Interviewer: The target is a YgiT-type zinc finger domain-containing protein from Chloroflexota.

Target sequence: MKNCSFCQGAVESAHIEHVHRWQGRLYILRNVPVEVCNQCGEVYFTPQALKSMDAIVMGKEEPQEYREVPVYTL

Starting nanobody, numbered sequentially along the chain: QVQLQESGGGLVQAGGSLRLSCAASGNSFSFYASGWYRQAPGKEREFVAAIGFRGKTKYADSVKGRFTISRDNAKNTVYLQMNSLKPEDTAVYYCASIYFIYWGQGTQVTVSS

Structure prediction before any mutation:
């Protein structure tokens, strides 16, 4: 993709950390390959990233680590 | 495997309203960057509306002010609210990701005069 679909700005390849929420679970995904618009900041997940994320949420890959998350009621 | 399923189409009088839904199964791809396209008989498929990962929206000029795209992340569903419908809005409506990885099967919208 050469230009942002929303603002026509240039898109550039990057790797990001993404917290994904799916069916009541949280996944911390590191080194996610994306394209980012340098004008409006829109993030485009690559087809490769989407395939890998799908495999992870279907339980096909073991996590590298687990982190505890504090939960509060106000 | 991810599937996109459109619903909410039907027959409606001109000036009426419909809300289309696009639900994804398998994962949350539908809300990462989704759009609606339509195809009338004998015409090329055309862009209608899109919503990006960060919530930015874009509309075809022919539907601005009448259609609203939205997303409900908890239901993994993208909506197209269509108001003030015209006979020229008659088409099969498809939802798809902006990367065109996944397409639905389409839902028919027919607007009678």
């Amino acid at each position: 993709m050469k230009n942002c679909s929303f603002c026509q700005g240039a898109v550039e390849s990057a790797h990001i950390e993404h917290v994904h929420r799916w069916q009541g679970r949280l996944y911390i995904l590191r080194n996610v390959p994306v394209e980012v618009c340098n004008q409006c900041g829109e993030v485009y997940f690559t087809p490769q990233a989407l395939k890998s994320m799908d495999a992870i949420v279907m339980g096909k890959e073991e996590p590298q680590e687990y982190r505890e998350v504090p939960v509060y009621t106000l | 495997q991810v599937q996109l399923q459109e619903s909410g189409g039907g027959l409606v009088q001109a000036g009426g309203s419909l809300r289309l839904s696009c639900a994804a199964s398998g994962n949350s791809f539908s809300f990462y960057a989704s759009g609606w396209y339509r195809q009338a008989p004998g015409k090329e498929r055309e862009f209608v509306a899109a919503i990006g990962f960060r919530g930015k929206t874009k509309y075809a000029d022919s539907v601005k002010g009448r259609f609203t795209i939205s997303r409900d992340n908890a239901k993994n569903t993208v909506y197209l609210q269509m108001n003030s419908l015209k006979p020229e809005d008659t088409a099969v409506y498809y939802c798809a990701s902006i990367y065109f990885i996944y397409w639905g099967q389409g839902t028919q919208v027919t607007v009678s005069s």

Designer: Every structure and outcome here is a computed prediction, not a measurement.

Interviewer: The first candidate swaps Phe31 to Tyr in the binder's CDR1, where Phe31 has no steady target contact. If built, would it beat the starting design?

Designer: Probably not; it is predicted to fall short. The model cannot place it reliably on the target, so no contacts explain why.

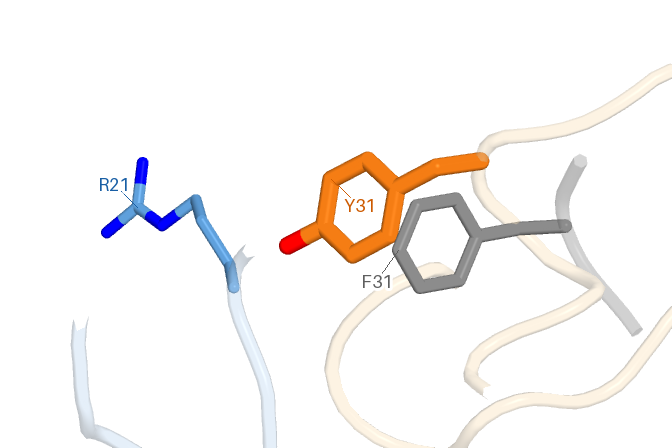
Phe31 to Tyr near target Arg21, with the old side chain gray, the new one orange and target residues blue. Each close-up shows one of several predicted models, with close polar atoms joined by dashes; the text follows the consensus of the predictions, so the two can differ.

Interviewer: Next come Ala33 to Gln in CDR1 and Arg54 to Ser in CDR2. Ala33 has no steady partner, while Arg54 lies against target Glu42 and hydrogen-bonds to it and the Gly41 backbone. Should this pair be avoided?

Designer: No, it boosts predicted binding and becomes the best design so far. Gln33 rests against target Tyr44, and Ser54 bonds to Glu42 through both backbone and side chain, though binder Ala50 loses target Phe6. Either swap could be responsible.

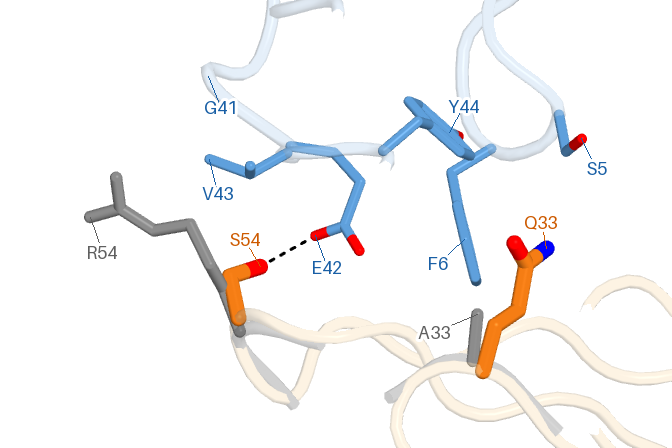
Ala33 to Gln and Arg54 to Ser, with target Phe6, Glu42 and Tyr44.

Interviewer: With those kept, take Phe100 to Pro in CDR3, where Phe100 makes no lasting contact. Is that a stronger binder?

Designer: Yes, stronger in the prediction, so it carries forward. Pro100 only grazes target Leu50, but the pose shifts: binder Ala50 regains Phe6, and binder Tyr32 leaves target His18 and His20. Proline's rigid backbone may favor this different fit.

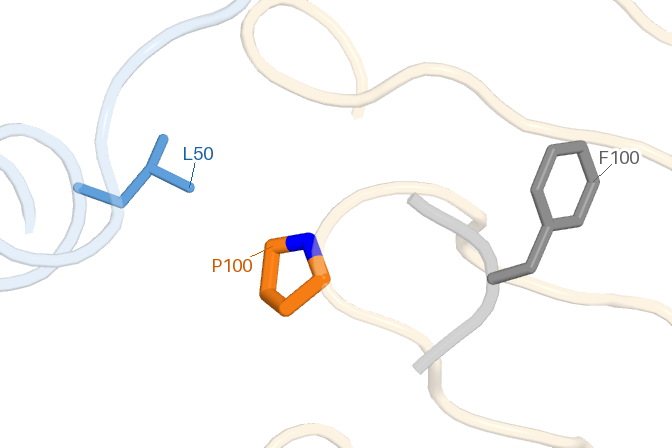
Phe100 to Pro near target Leu50, with the old binder overlaid on the new pose.

Interviewer: Ile98 in CDR3 also lacks a steady partner. Is the interaction likely to be reinforced by Ile98 to Glu?

Designer: No, it is predicted to stay about as it is, so Ile98 remains. The glutamate finds no partner either.

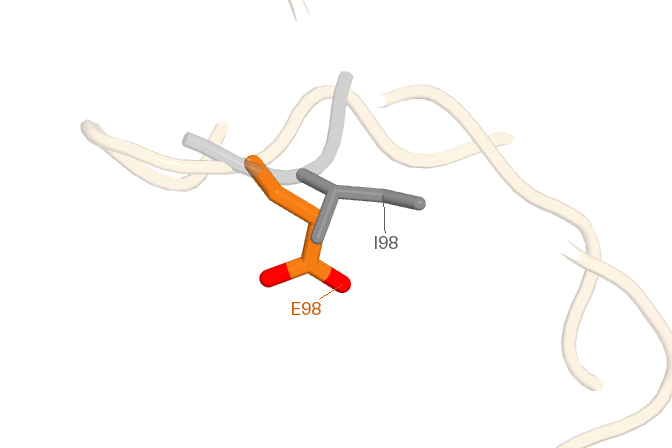
Ile98 to Glu, with no target residue close enough to draw.

Interviewer: Gly52 in CDR2 brushes target Phe6 and Glu42. Is the binder improved by Gly52 to Phe?

Designer: It appears not; predicted binding worsens. The ring meets target Ser5, Phe6, Glu42 and Tyr44, and binder Tyr99 gains hydrogen bonds. But Gln33 loses the bonds it has by now formed to Glu42 and the Val43 backbone, which suggests crowding.

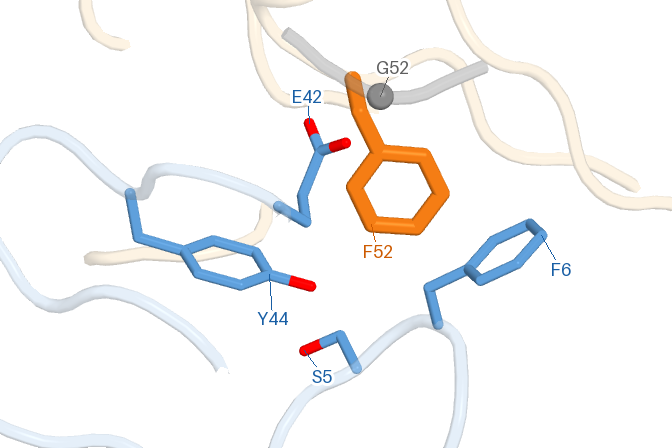
Gly52 to Phe, with target Ser5, Phe6, Glu42 and Tyr44.

Interviewer: Now Phe31 to Tyr again. In the current pose, Phe31 sits against target His20, Phe45, Leu50 and Met53. Would this version beat the best design so far?

Designer: Most likely, yes, by the prediction, and it is kept. Tyr31 retains those contacts and hydrogen-bonds to His18 and His20, while binder Tyr99 gains a bond to target Glu35. The earlier swaps have probably seated the ring where a hydroxyl can reach the histidines, so the same swap can fare differently in a new context.

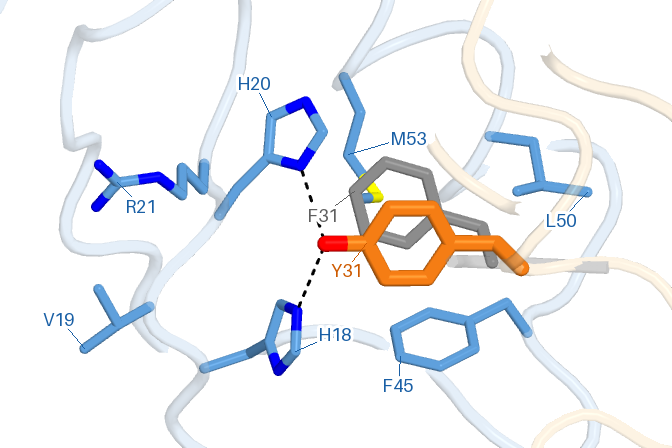
Phe31 to Tyr, with target His18, His20, Phe45, Leu50 and Met53.

Interviewer: Its neighbor Tyr32 leans on Leu50, in a target helix. Should Tyr32 to Arg be avoided?

Designer: Yes, predicted binding drops. Arg32 still touches Leu50, so the contacts don't explain it, though a flexible, charged side chain may suit leucine less than a ring does.

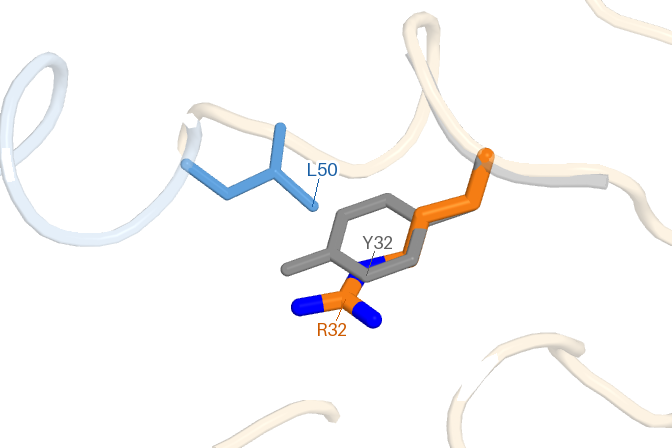
Tyr32 to Arg beside target Leu50.

Interviewer: Consider Ser34 to Thr in CDR1 with Ile98 to Glu. Ser34 has no steady contact, and Ile98 now skims target Ser5. Is this candidate stronger?

Designer: No, it is modelled as equivalent, and neither swap is kept. Thr34 finds no partner, and Glu98 hydrogen-bonds to Ser5. A bond at the interface's edge may merely replace one with water.

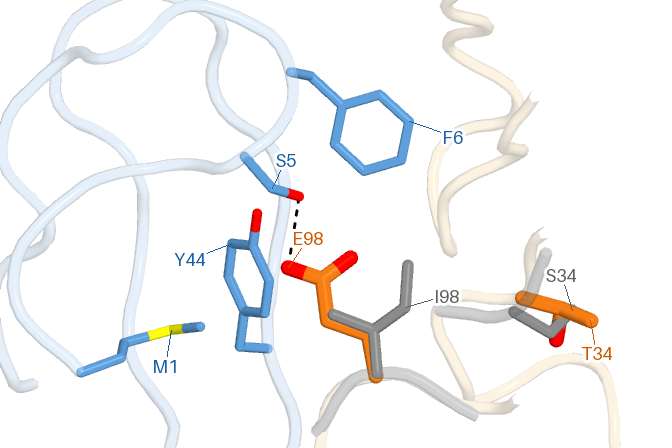
Ser34 to Thr and Ile98 to Glu, with target Met1, Ser5, Phe6 and Tyr44.

Interviewer: Gln33 contacts target Phe6 and Tyr44 and bonds to Glu42 and the Val43 backbone. Is Gln33 to Asn likely to reinforce the interaction?

Designer: No, it is predicted to undermine it. Asn33 keeps Glu42 and Tyr44 but loses Phe6 and Val43, and Tyr31 slips off Leu50. The same amide on a shorter stalk apparently cannot span the site.

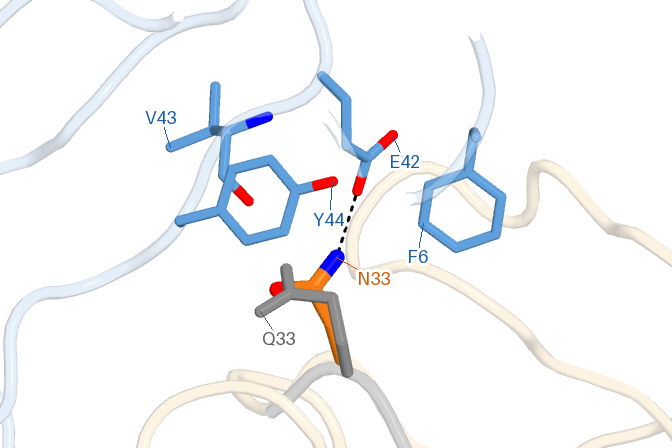
Gln33 to Asn, with target Phe6, Glu42, Val43 and Tyr44.

Interviewer: Lys56 in CDR2 lies along Phe6 and Cys40, in the target's loops. Does Lys56 to Asn improve the binder?

Designer: It appears not; predicted binding hardly changes, so lysine stays. Asn56 keeps Phe6, gives up Cys40 and bonds to Glu42, while Ser54 trades its side-chain bond to Glu42 for one to the Gly41 backbone. The exchanges seem to cancel.

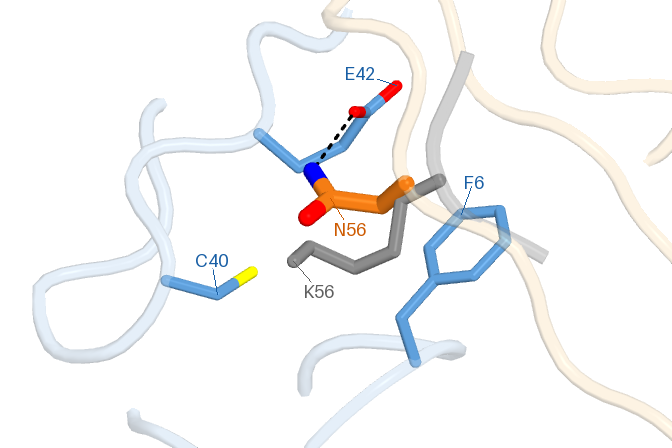
Lys56 to Asn, with target Phe6, Cys40 and Glu42.

Interviewer: What about Asn27 to Ile in CDR1 with Ala50 to Val in CDR2? Asn27 hydrogen-bonds to target Asp54, and Ala50 touches Phe6. Would that beat the best design so far?

Designer: Probably not; it is predicted to fall far short. Both new residues touch the same partners, but isoleucine's side chain cannot hydrogen-bond. Despite new bonds elsewhere, Tyr31 loses its bond to His18, and Gln33 those to Glu42 and Val43. The missing amide, the added bulk or both could be the cause.

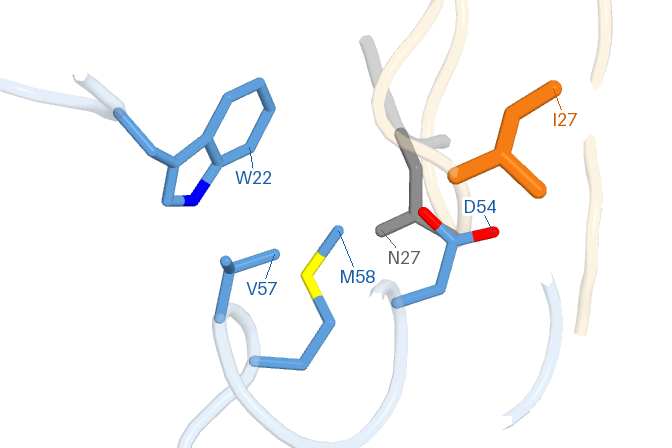
Asn27 to Ile, with target Trp22, Asp54, Val57 and Met58.

Interviewer: Back to Gln33, between Phe6 and the target's Glu42 to Tyr44 strand. Should Gln33 to Tyr be avoided?

Designer: Yes, computed binding drops. Tyr33 meets Phe6 and Tyr44 and bonds to Ser5, and Lys56 gains a salt bridge to Glu42. That apparently cannot make up for losing glutamine's bonds to the strand.

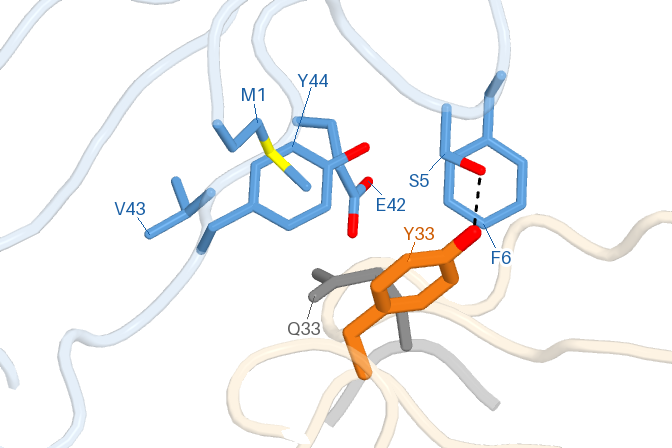
Gln33 to Tyr, with target Ser5, Phe6, Glu42, Val43 and Tyr44.

Interviewer: Take Ser28 to Gln in CDR1 with Phe53 to Met in CDR2. Ser28 grazes target Trp22, while Phe53 covers Val43 and Phe45 and bonds to Glu42 through its backbone. Is this a stronger binder?

Designer: No, weaker in the model. Gln28 bonds to Asp54 and the Leu50 backbone, but Asn27 sits less snugly against Asp54. Met53 keeps Glu42 and Phe45 but loses Val43. The missing ring may matter, though the swaps cannot be separated.

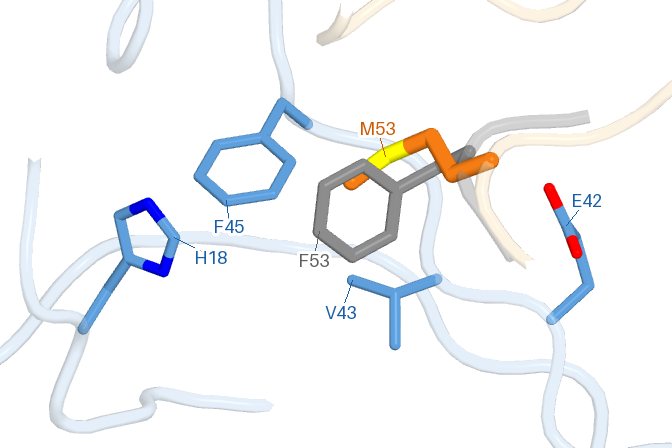
Phe53 to Met, with target His18, Glu42, Val43 and Phe45.

Interviewer: And Phe53 to Tyr alone, over that same Val43 and Phe45 patch? Is the interaction reinforced?

Designer: No, it is expected to stay much the same, so Phe53 remains. Tyr53 makes the same contacts, and its hydroxyl finds no partner. The ring seems to do the work.

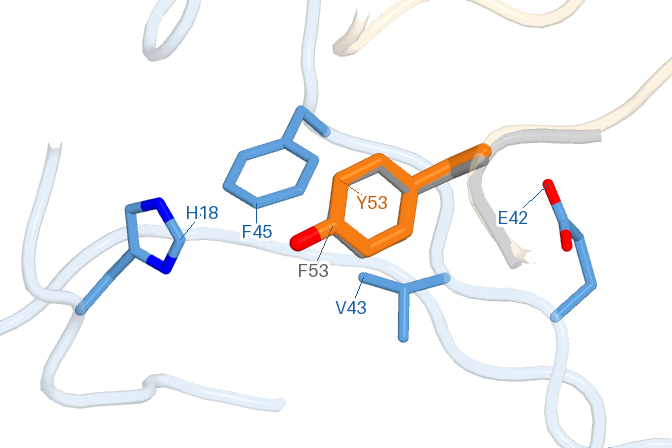
Phe53 to Tyr, with target His18, Glu42, Val43 and Phe45.

Interviewer: Gly26 in CDR1 just reaches target Trp22. Is the binder improved by Gly26 to Asn?

Designer: It appears not; the prediction is about level, and glycine stays. Asn26 only brushes Asp54, while Asn27 loosens against it. This position looks peripheral.

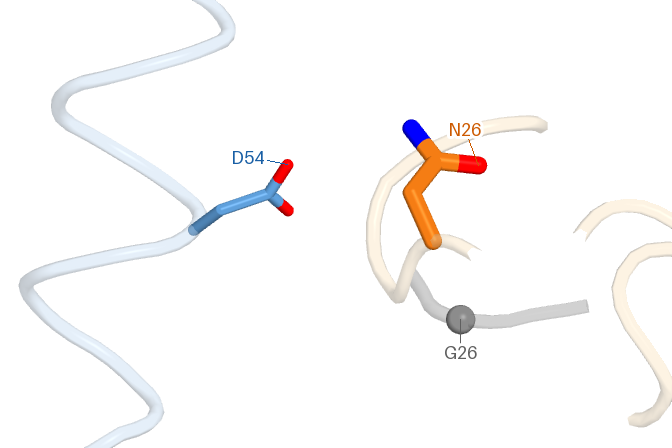
Gly26 to Asn near target Asp54.

Interviewer: Tyr31 bonds to target His18 and His20 and nestles against Phe45, Leu50 and Met53. Would Tyr31 to Gly beat the best design so far?

Designer: Probably not; predicted binding is far weaker. Gly31 has only glancing contact with Phe45 and Leu50, the histidine bonds vanish, and Tyr99 loses Glu35. Removing the side chain likely empties a central pocket.

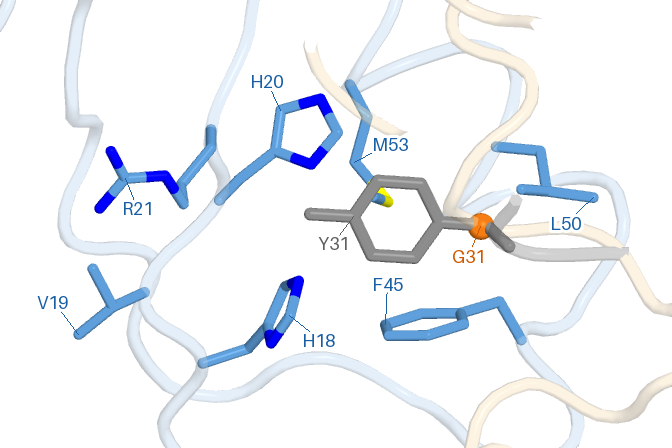
Tyr31 to Gly, with target His18, His20, Phe45, Leu50 and Met53.

Interviewer: Should Gln33 to Glu be avoided, where the amide bonds to target Glu42 and the Val43 backbone?

Designer: Yes, predicted binding drops. Glu33 keeps Phe6 and bonds to Ser5 but loses the strand, although Lys56 gains a salt bridge to Glu42. Glutamate has the length, but it cannot donate hydrogen bonds as the amide does, and Glu42 probably repels it.

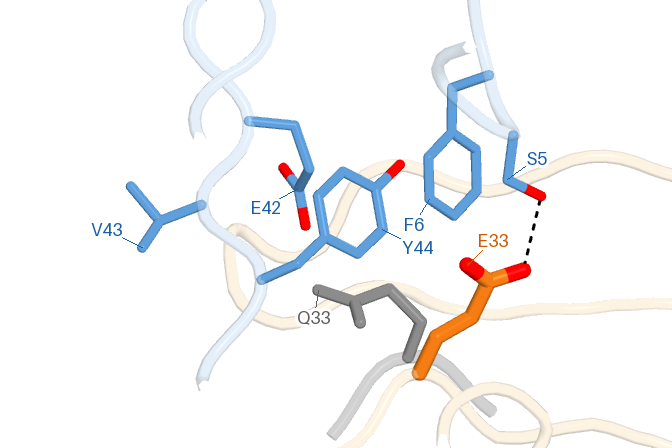
Gln33 to Glu, with target Ser5, Phe6, Glu42, Val43 and Tyr44.

Interviewer: Which design is best overall?

Designer: The one combining Phe31 to Tyr, Ala33 to Gln, Arg54 to Ser and Phe100 to Pro. It is predicted to bind far better than the start, with moderate confidence in its interface.

Its sequence is: QVQLQESGGGLVQAGGSLRLSCAASGNSFSYYQSGWYRQAPGKEREFVAAIGFSGKTKYADSVKGRFTISRDNAKNTVYLQMNSLKPEDTAVYYCASIYPIYWGQGTQVTVSS

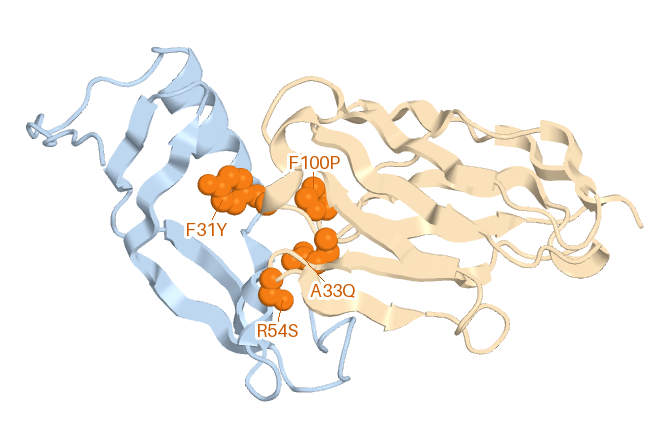
The final complex, with the target pale blue, the binder pale orange and the changed side chains as orange spheres.

Interviewer: What does this target want from a binder?

Designer: In this pose, the predictions favor tyrosine at binder position 31, with its ring against target Phe45, Leu50 and Met53 and its hydroxyl reaching His18 and His20. At 33 they favor glutamine, long enough to bond to both Glu42 and the Val43 backbone. Position 53 suits an aromatic ring over Val43 and Phe45, 32 suits tyrosine against Leu50, and 100 suits proline.

Around these, binder Asn27 bonds to target Asp54, Ser54 bonds to Glu42, Ala50, Lys56 and Lys58 surround Phe6, and Tyr99 lies along Tyr44 through Pro47.

The predictions disfavor glycine at 31, arginine at 32, a shorter, bulkier or acidic replacement for Gln33, a large ring at 52, and Ile27 paired with Val50. New contacts at the edges are expected to add little, and they seem a poor trade whenever they cost the hydrogen bonds of Tyr31 or Gln33.